# Mutating an antibody Fv against Scalindua integrase

The target is integrase from Scalindua: MYANIDDFVEDLNKLKKEYLPNSELETVYKRTDKVSIRITISSSIFIDVYANIENNRYDLSLIKDNQRVFGYDNLESWHYHPLNKQDDHIEIDEPSFNKIFNELTNLIHIL

The starting Fv, with heavy and light chains each numbered sequentially: VH: EVQLVESGGNLVQPGGSLRLSCEVSGFIFSEYYMSWVRQAPGQGLEWLSIISHLGSTYYAESVKDRFTISRPDSKNTLYLQMNSLRAEDTGTYFCARVYISEPYAMDVWGQGTTVTVSS VL: DIQMTQSPSSLSASVGDRVTITCQASQDYDNPVNWYQQKPGKAPKLLIYGDTNRFTGVSSKFSGSGSGTHFTLTISSLQPEDIATYYCQQLDESSSSFGGGTKVEIK

The two are predicted to dock like this:
Amino acid sequence: MYANIDDFVEDLNKLKKEYLPNSELETVYKRTDKVSIRITISSSIFIDVYANIENNRYDLSLIKDNQRVFGYDNLESWHYHPLNKQDDHIEIDEPSFNKIFNELTNLIHIL
Amino acid sequence: EVQLVESGGNLVQPGGSLRLSCEVSGFIFSEYYMSWVRQAPGQGLEWLSIISHLGSTYYAESVKDRFTISRPDSKNTLYLQMNSLRAEDTGTYFCARVYISEPYAMDVWGQGTTVTVSS
Amino acid sequence: DIQMTQSPSSLSASVGDRVTITCQASQDYDNPVNWYQQKPGKAPKLLIYGDTNRFTGVSSKFSGSGSGTHFTLTISSLQPEDIATYYCQQLDESSSSFGGGTKVEIK
């Protein structure tokens, strides 16, 4: 996916600005090859984003009231967690982050 | 509310086996990593094992050939199977929930169950 | 494996004192550090996660800092309810280790 964590952070900032301009982005921690970022939509709605370029791990989770209600991750393989079916892990081909952010934006409007 | 309740701690002889349970409630169990941590009397915390939301398992070197963590799909229960028990396995065993996303932290703990390994 | 060396192993301080506990990783593993409080006979309780972030409901007198291999927990004004053993932890998706603990007492 990415060879440089700063390139990932740059792309994430662009997506946040395009899709979620009124949200607040905070770096929770950052290392040489890892980053954890929280995008705050409201006091109870967050997007938690994790990337580790060393082992090619990514997790983008929509959190409401401390529960994941939707998300994409590539633990073992790429899959997503459908809204209202959190136990389901639907295997997919590698998604674009643009597609993921478009879906997150649409879901946030109906929460 | 979110609760973790351990059970199954007992007195057991060296070389014996024991299965600990941790019943969970108040959250969607299948979305969280879970972990076991123990504490010998008067000693510090020792991480033993973690299991991912997808069932991948990892162990501390001290227990990896003797202990098995599991989380059967339909039961809202975390297990720790302990075999070939030794005196140094004596202690209080906690289950802990690991937060759903990075950065990982053990944000909810049970109250523990006591295991004593003694002749 | 990462070893977390915590110091001091115990300390005694007066009410109102600023207390600092340190934790050093054996090498730069690039994992964030968490801090826990454990009172006698109780389960541990999360205080700080991801190096510096206070967990929900944790008093602002607790703060975490550090980078690389050197991390600290600070209690800005020690009170009797803060008598406990404090643990640092590194944790990722596949492994963890705790520091040896720091027992905090009041003179």

All structures and effects on binding are computed estimates, untested by experiment.

## Round 1: light P32V

Light Pro32, in CDR-L1, packs against target Tyr29. The P32V variant shows reduced predicted binding, so the starting design remains the template. No reliable pose emerges to explain the loss, though proline's ring may help hold the loop in shape.

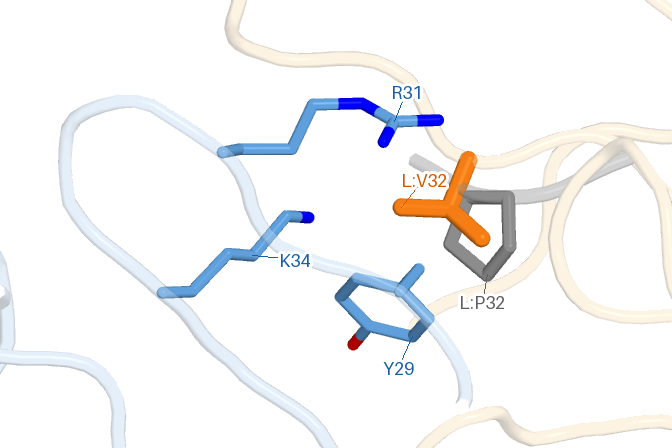
Light P32V beside target Tyr29, Arg31 and Lys34, with the old side chain gray, the new one orange and target residues blue. In every panel, a dashed line is a polar contact in that particular model; some don't hold up in repeat predictions, and the text doesn't count them.

## Round 2: heavy S30N and S56A

Heavy Ser30 (CDR-H1) hydrogen-bonds to target Asp87, and heavy Ser56 (CDR-H2) to target Glu76. Carrying S30N and S56A, the binder forms a weaker predicted interaction than the template, and both are dropped. The pose is uncertain. Alanine cannot replace the serine's hydrogen bond, but either mutation could be responsible.

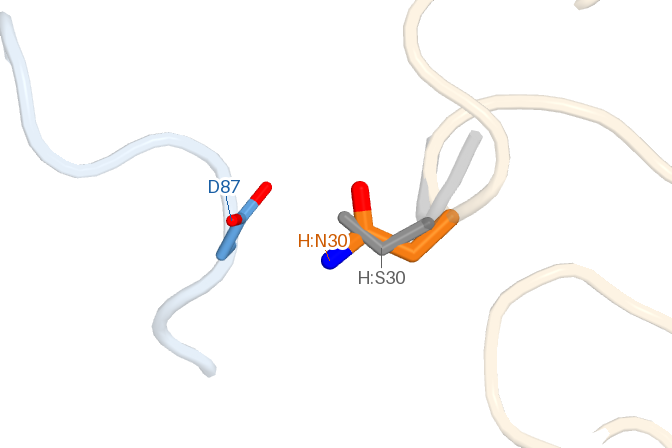
Heavy S30N beside target Asp87.

## Round 3: heavy Y32R and light D51T

Heavy Tyr32 (CDR-H1) hydrogen-bonds to the backbone of target Asn66, while light Asp51 (CDR-L2) forms a salt bridge with target Arg31. The variant with Y32R and D51T is expected to lose affinity, and the template stands. The model cannot place it with confidence. Threonine lacks the charge for the salt bridge, a plausible cost that cannot be separated from replacing the tyrosine.

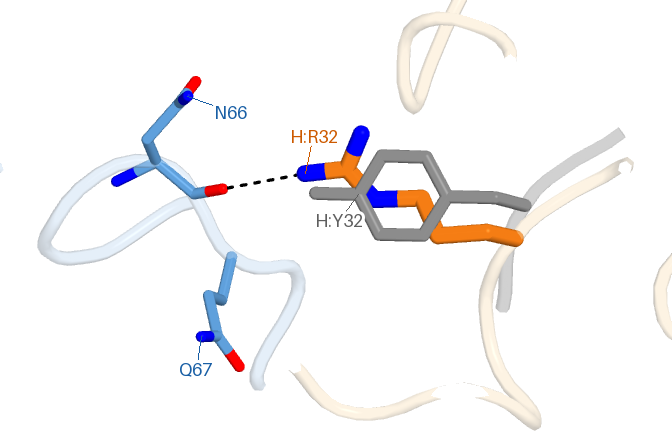
Heavy Y32R near target Asn66 and Gln67.

## Round 4: heavy E102H

Heavy Glu102, in CDR-H3, hydrogen-bonds to target Tyr29, bonds through its backbone to target Ser36, and packs against target Tyr50. Modeling suggests that upon E102H the binder gains a great deal of affinity, and this variant becomes the template.

Histidine gives up both hydrogen bonds but keeps the Tyr50 contact, and light Glu93 gains a salt bridge with target Arg57. A largely neutral ring probably suits a site beside an aromatic residue and the acidic target Asp59 better than a carboxylate does.

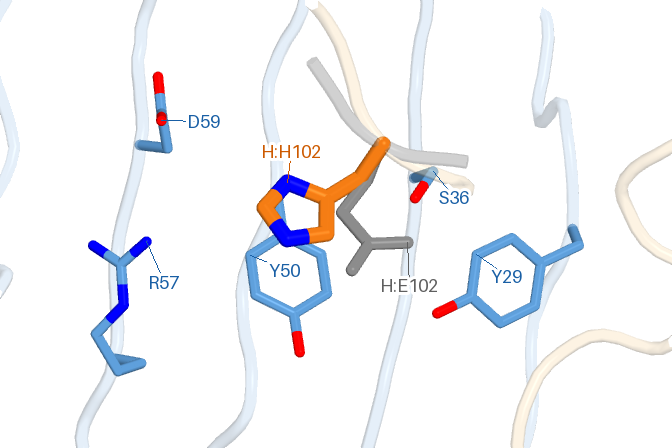
Heavy E102H among target Tyr29, Ser36, Tyr50, Arg57 and Asp59.

## Round 5: heavy H53Y

Consider H53Y, in CDR-H2, where heavy His53 rests against target Leu75 and His89. The mutation helps predicted binding and joins the template. Tyrosine keeps both contacts, adds packing against target His81, and hydrogen-bonds to target Asp73. Its longer reach likely lets it cover more surface while presenting a hydroxyl to the carboxylate.

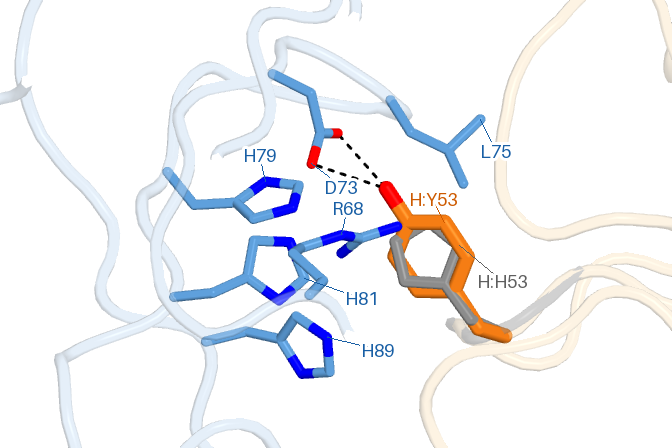
Heavy H53Y among target Arg68, Asp73, Leu75, His79, His81 and His89.

## Round 6: light N31R

Light Asn31, in CDR-L1, hydrogen-bonds to target Lys34 and, through its backbone, to target Arg31. The N31R variant's affinity is estimated to be lower than the template's, and asparagine stays. Arginine loses both bonds and only grazes target Tyr29. Although light Asp30 gains a salt bridge with Lys34, a long cation seems poorly suited to this basic patch.

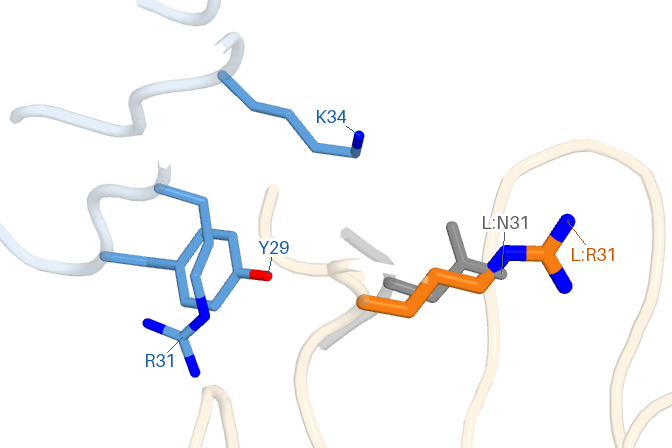
Light N31R near target Tyr29, Arg31 and Lys34.

## Round 7: light P32V

P32V is now applied to the template carrying heavy His102 and Tyr53, in which light Pro32 still packs against target Tyr29. The variant shows reduced predicted binding and is set aside.

Valine preserves the packing, but its neighbors lose hydrogen bonds: light Asp30 to target Tyr29, and light Asn31 to target Lys34. Farther off, a hydrogen bond to target Asp87 passes from heavy Glu31 to heavy Ser30. Proline probably matters by positioning the residues around it.

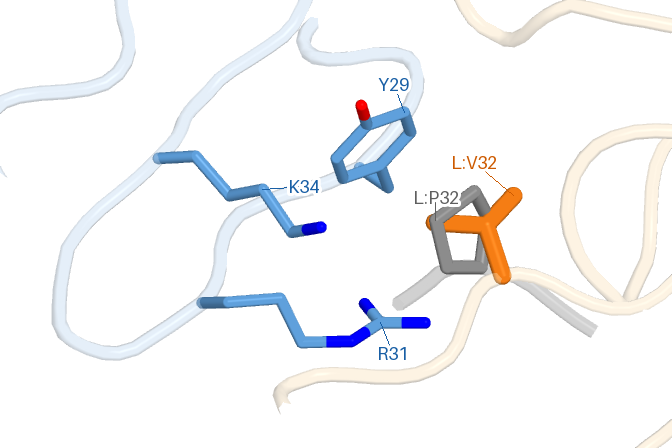
Light P32V beside target Tyr29, Arg31 and Lys34.

## Round 8: heavy E31S and light P32L

Heavy Glu31 (CDR-H1) forms a salt bridge with target Arg68, hydrogen-bonds to target His81 and the Asp87 backbone, and packs against target Gln86. Light Pro32 lies against target Tyr29. Carrying E31S and P32L, the binder forms a far weaker predicted interaction, and neither is kept.

The short, neutral serine merely brushes Arg68 and Gln86. Leucine still meets Tyr29, but the same two CDR-L1 hydrogen bonds vanish as with valine. Both mutations may contribute, and a few new heavy-chain contacts do not appear to compensate.

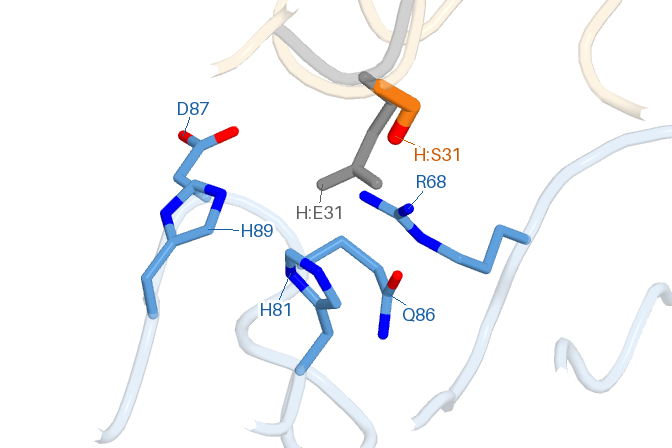
Heavy E31S among target Arg68, His81, Gln86, Asp87 and His89.

## Round 9: heavy S30D

In the current template, heavy Ser30 makes only glancing contact with target Asp87 and His89. The S30D variant is expected to keep about the same affinity, and the template is unchanged. Aspartate brings a like charge close to Asp87 without evident penalty, perhaps because water screens this edge of the interface.

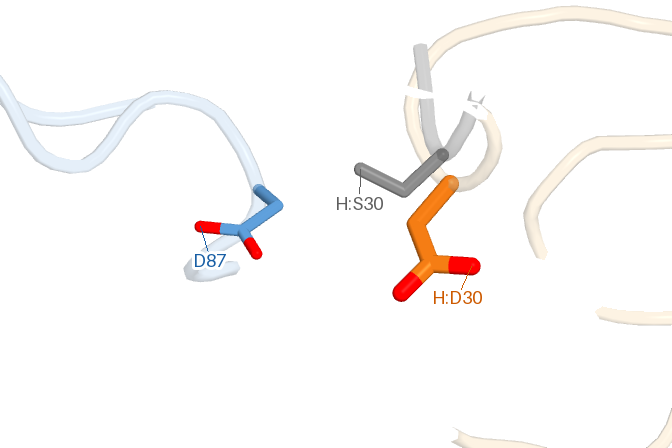
Heavy S30D beside target Asp87.

## Round 10: heavy Y99R and light N53L

Heavy Tyr99 (CDR-H3) now scarcely reaches target Arg38, and light Asn53 (CDR-L2) hydrogen-bonds to the backbone of target Val28. Modeling suggests that with Y99R and N53L the binder gains affinity, and both enter the template.

Arginine forms a salt bridge with target Asp48, despite lying near the like-charged Arg38. Leucine trades the hydrogen bond for hydrophobic packing on Val28. Nearby, heavy Pro103 shifts its contact from Val28 to target Ser36, and light Asp30 loses its backbone hydrogen bonds. The salt bridge, the packing or both could explain the gain.

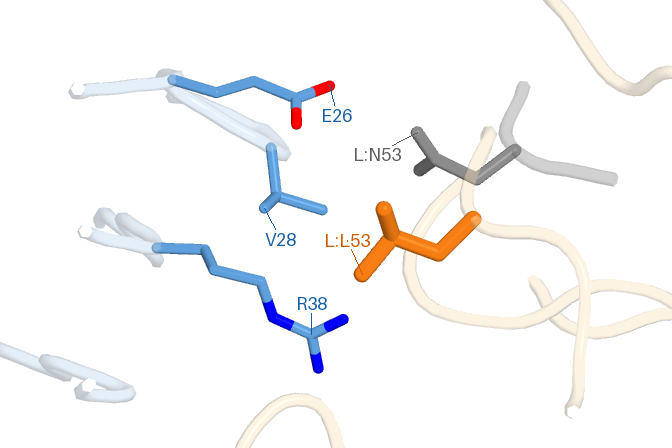
Light N53L near target Glu26, Val28 and Arg38.

## Round 11: heavy S56H and light P32E

Next come S56H and P32E, where heavy Ser56 hydrogen-bonds to target Glu76 and light Pro32 packs against target Tyr29. Together they badly hurt predicted binding and are discarded.

Histidine exchanges the hydrogen bond for contact with target Leu75. Glutamate keeps the Tyr29 contact and even forms a salt bridge with target Lys34, but light Asp30 stops packing on that lysine, and heavy Tyr53 and Pro103 also lose packing. The result fits a structural role for light Pro32, although the serine's loss may share the blame.

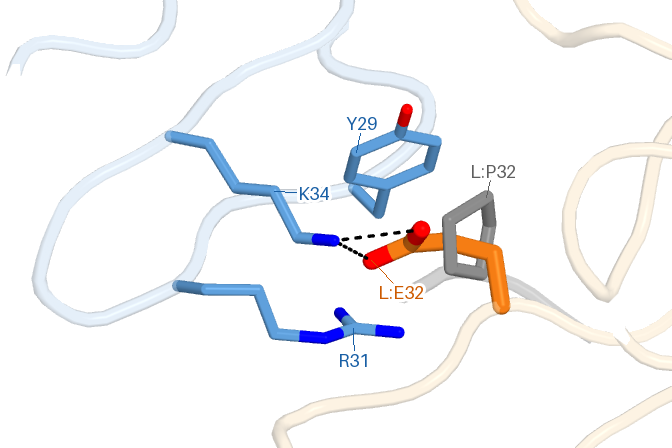
Light P32E beside target Tyr29, Arg31 and Lys34.

## Round 12: light G50Y

Light Gly50, in CDR-L2, sits at the limit of contact with target Val28 and Tyr29. The G50Y variant's affinity is estimated to be far below the template's, so glycine stays. Tyrosine packs against target Val28, Tyr29 and Ser36, while heavy Pro103 loses its hold on the latter two. The bulky ring apparently crowds CDR-H3 off a surface it already occupies.

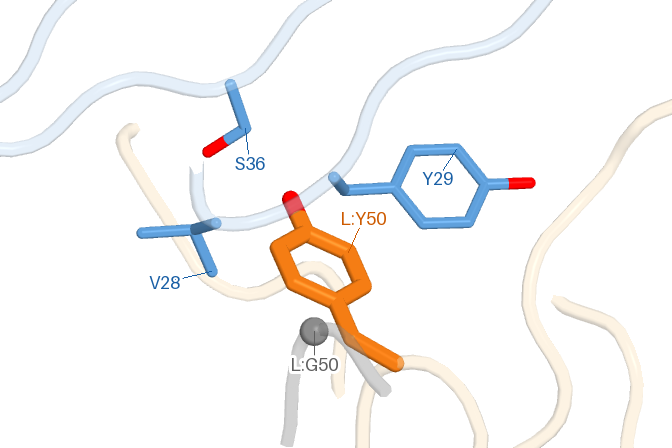
Light G50Y beside target Val28, Tyr29 and Ser36.

## Round 13: heavy S52T and L54R

In CDR-H2, heavy Ser52 lightly touches target Leu75, and heavy Leu54 packs against target Leu75 and Glu76. The variant with S52T and L54R shows essentially unchanged predicted binding and is not adopted.

Threonine remains as marginal as serine. Arginine keeps the packing, hydrogen-bonds to target His79 and the Leu75 backbone, and forms a salt bridge with target Glu91. The cost of stripping water from these polar groups may cancel the benefit.

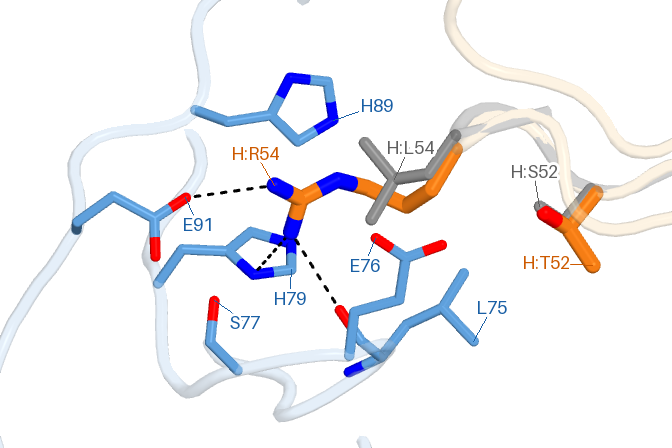
Heavy L54R and S52T near target Leu75, Glu76, Ser77, His79, His89 and Glu91.

## Round 14: heavy I28T

Heavy Ile28, in CDR-H1, packs against target Asp87. Carrying I28T, the binder forms a predicted interaction that roughly matches the template's, and isoleucine is retained. Threonine, also β-branched, makes the same contact, which suggests that the site does not need a strongly hydrophobic group.

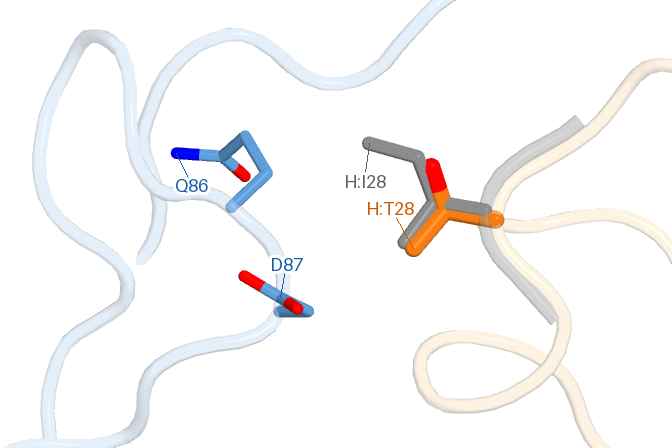
Heavy I28T near target Gln86 and Asp87.

## Round 15: heavy L54R

L54R is now made alone, replacing the heavy-chain leucine that lies against target Leu75 and Glu76. The variant is expected to keep about the same affinity, and the template stands.

Arginine forms salt bridges with target Glu76 and Glu91 and hydrogen bonds with target Ser77, His79 and the Leu75 backbone. Meanwhile, heavy Tyr53 stops packing on His79, and heavy Pro103 on target Ser36. These losses, together with desolvation, may offset the new bonds.

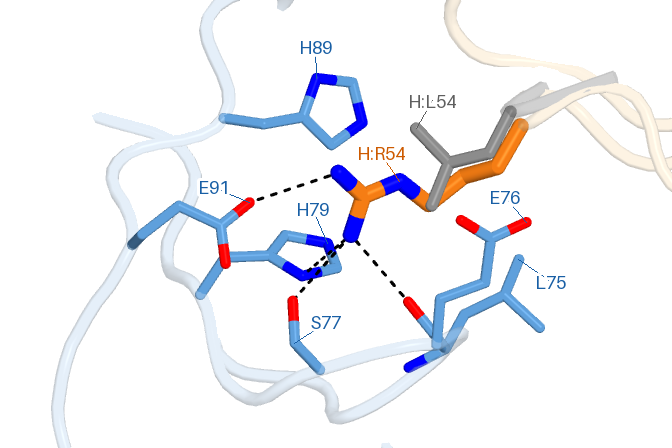
Heavy L54R near target Leu75, Glu76, Ser77, His79, His89 and Glu91.

## Round 16: heavy P103L and light E93Y

Heavy Pro103 (CDR-H3) packs against target Tyr29 and Ser36, and light Glu93 (CDR-L3) forms a salt bridge with target Arg57. Modeling suggests that upon P103L and E93Y the binder loses much of its affinity, and both are rejected. No dependable pose results. Loosening CDR-H3 and removing the charge that pairs with Arg57 are both plausible causes.

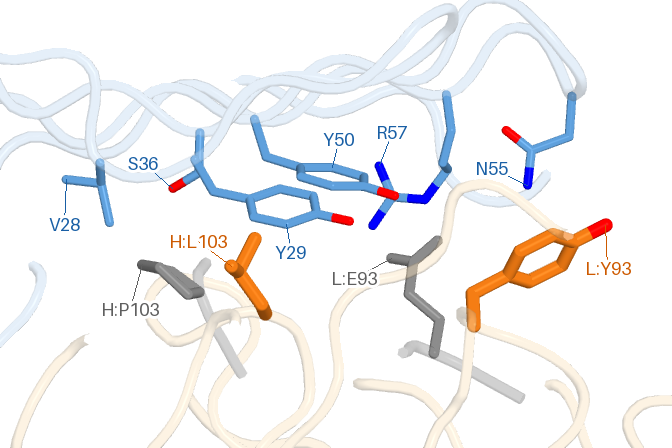
Heavy P103L and light E93Y near target Val28, Tyr29, Ser36, Tyr50, Asn55 and Arg57.

## The resulting design

The best design is the template from round 10, carrying heavy H53Y, Y99R and E102H and light N53L. Its interface is modeled with confidence, and its predicted binding is far better than that of the starting Fv.

Its sequence: VH: EVQLVESGGNLVQPGGSLRLSCEVSGFIFSEYYMSWVRQAPGQGLEWLSIISYLGSTYYAESVKDRFTISRPDSKNTLYLQMNSLRAEDTGTYFCARVRISHPYAMDVWGQGTTVTVSS VL: DIQMTQSPSSLSASVGDRVTITCQASQDYDNPVNWYQQKPGKAPKLLIYGDTLRFTGVSSKFSGSGSGTHFTLTISSLQPEDIATYYCQQLDESSSSFGGGTKVEIK

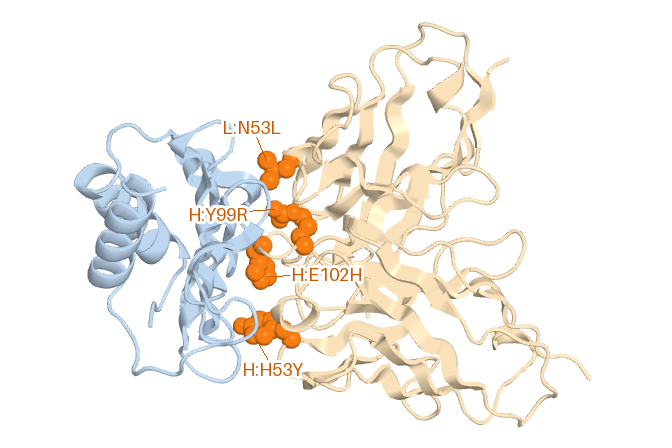
The final complex, with the target pale blue, the binder pale orange and the side chains that differ from the start as orange spheres.

## What the target wants from a binder

The predictions most clearly favor two rings: histidine at heavy 102, against target Tyr50 and Asp59, and tyrosine at heavy 53, bonding to target Asp73 and His79 while covering Leu75 and His81. They also favor, as a pair, arginine at heavy 99 toward target Asp48 and leucine at light 53 on target Val28.

Around these, the modeled interface meets the target's basic residues with acids: heavy Glu31 with Arg68, light Asp51 with Arg31, light Asp92 with Lys34 and light Glu93 with Arg57. Small polar side chains supply hydrogen bonds, from light Asn31 to target Lys34, heavy Ser56 to target Glu76 and heavy Ser101 to target Asp48. Light Pro32 and heavy Pro103 both rest on target Tyr29. Of these supporting residues, only light Asn31 and Pro32 are tested singly.

The predictions argue against replacing light Pro32, adding a large ring at light 50, or placing arginine at light 31 among the target's basic residues. Heavy 28, 30, 52 and 54 tolerate some substitution without predicted gain. New contacts alone are a poor guide here, especially when they displace those that neighboring residues already make.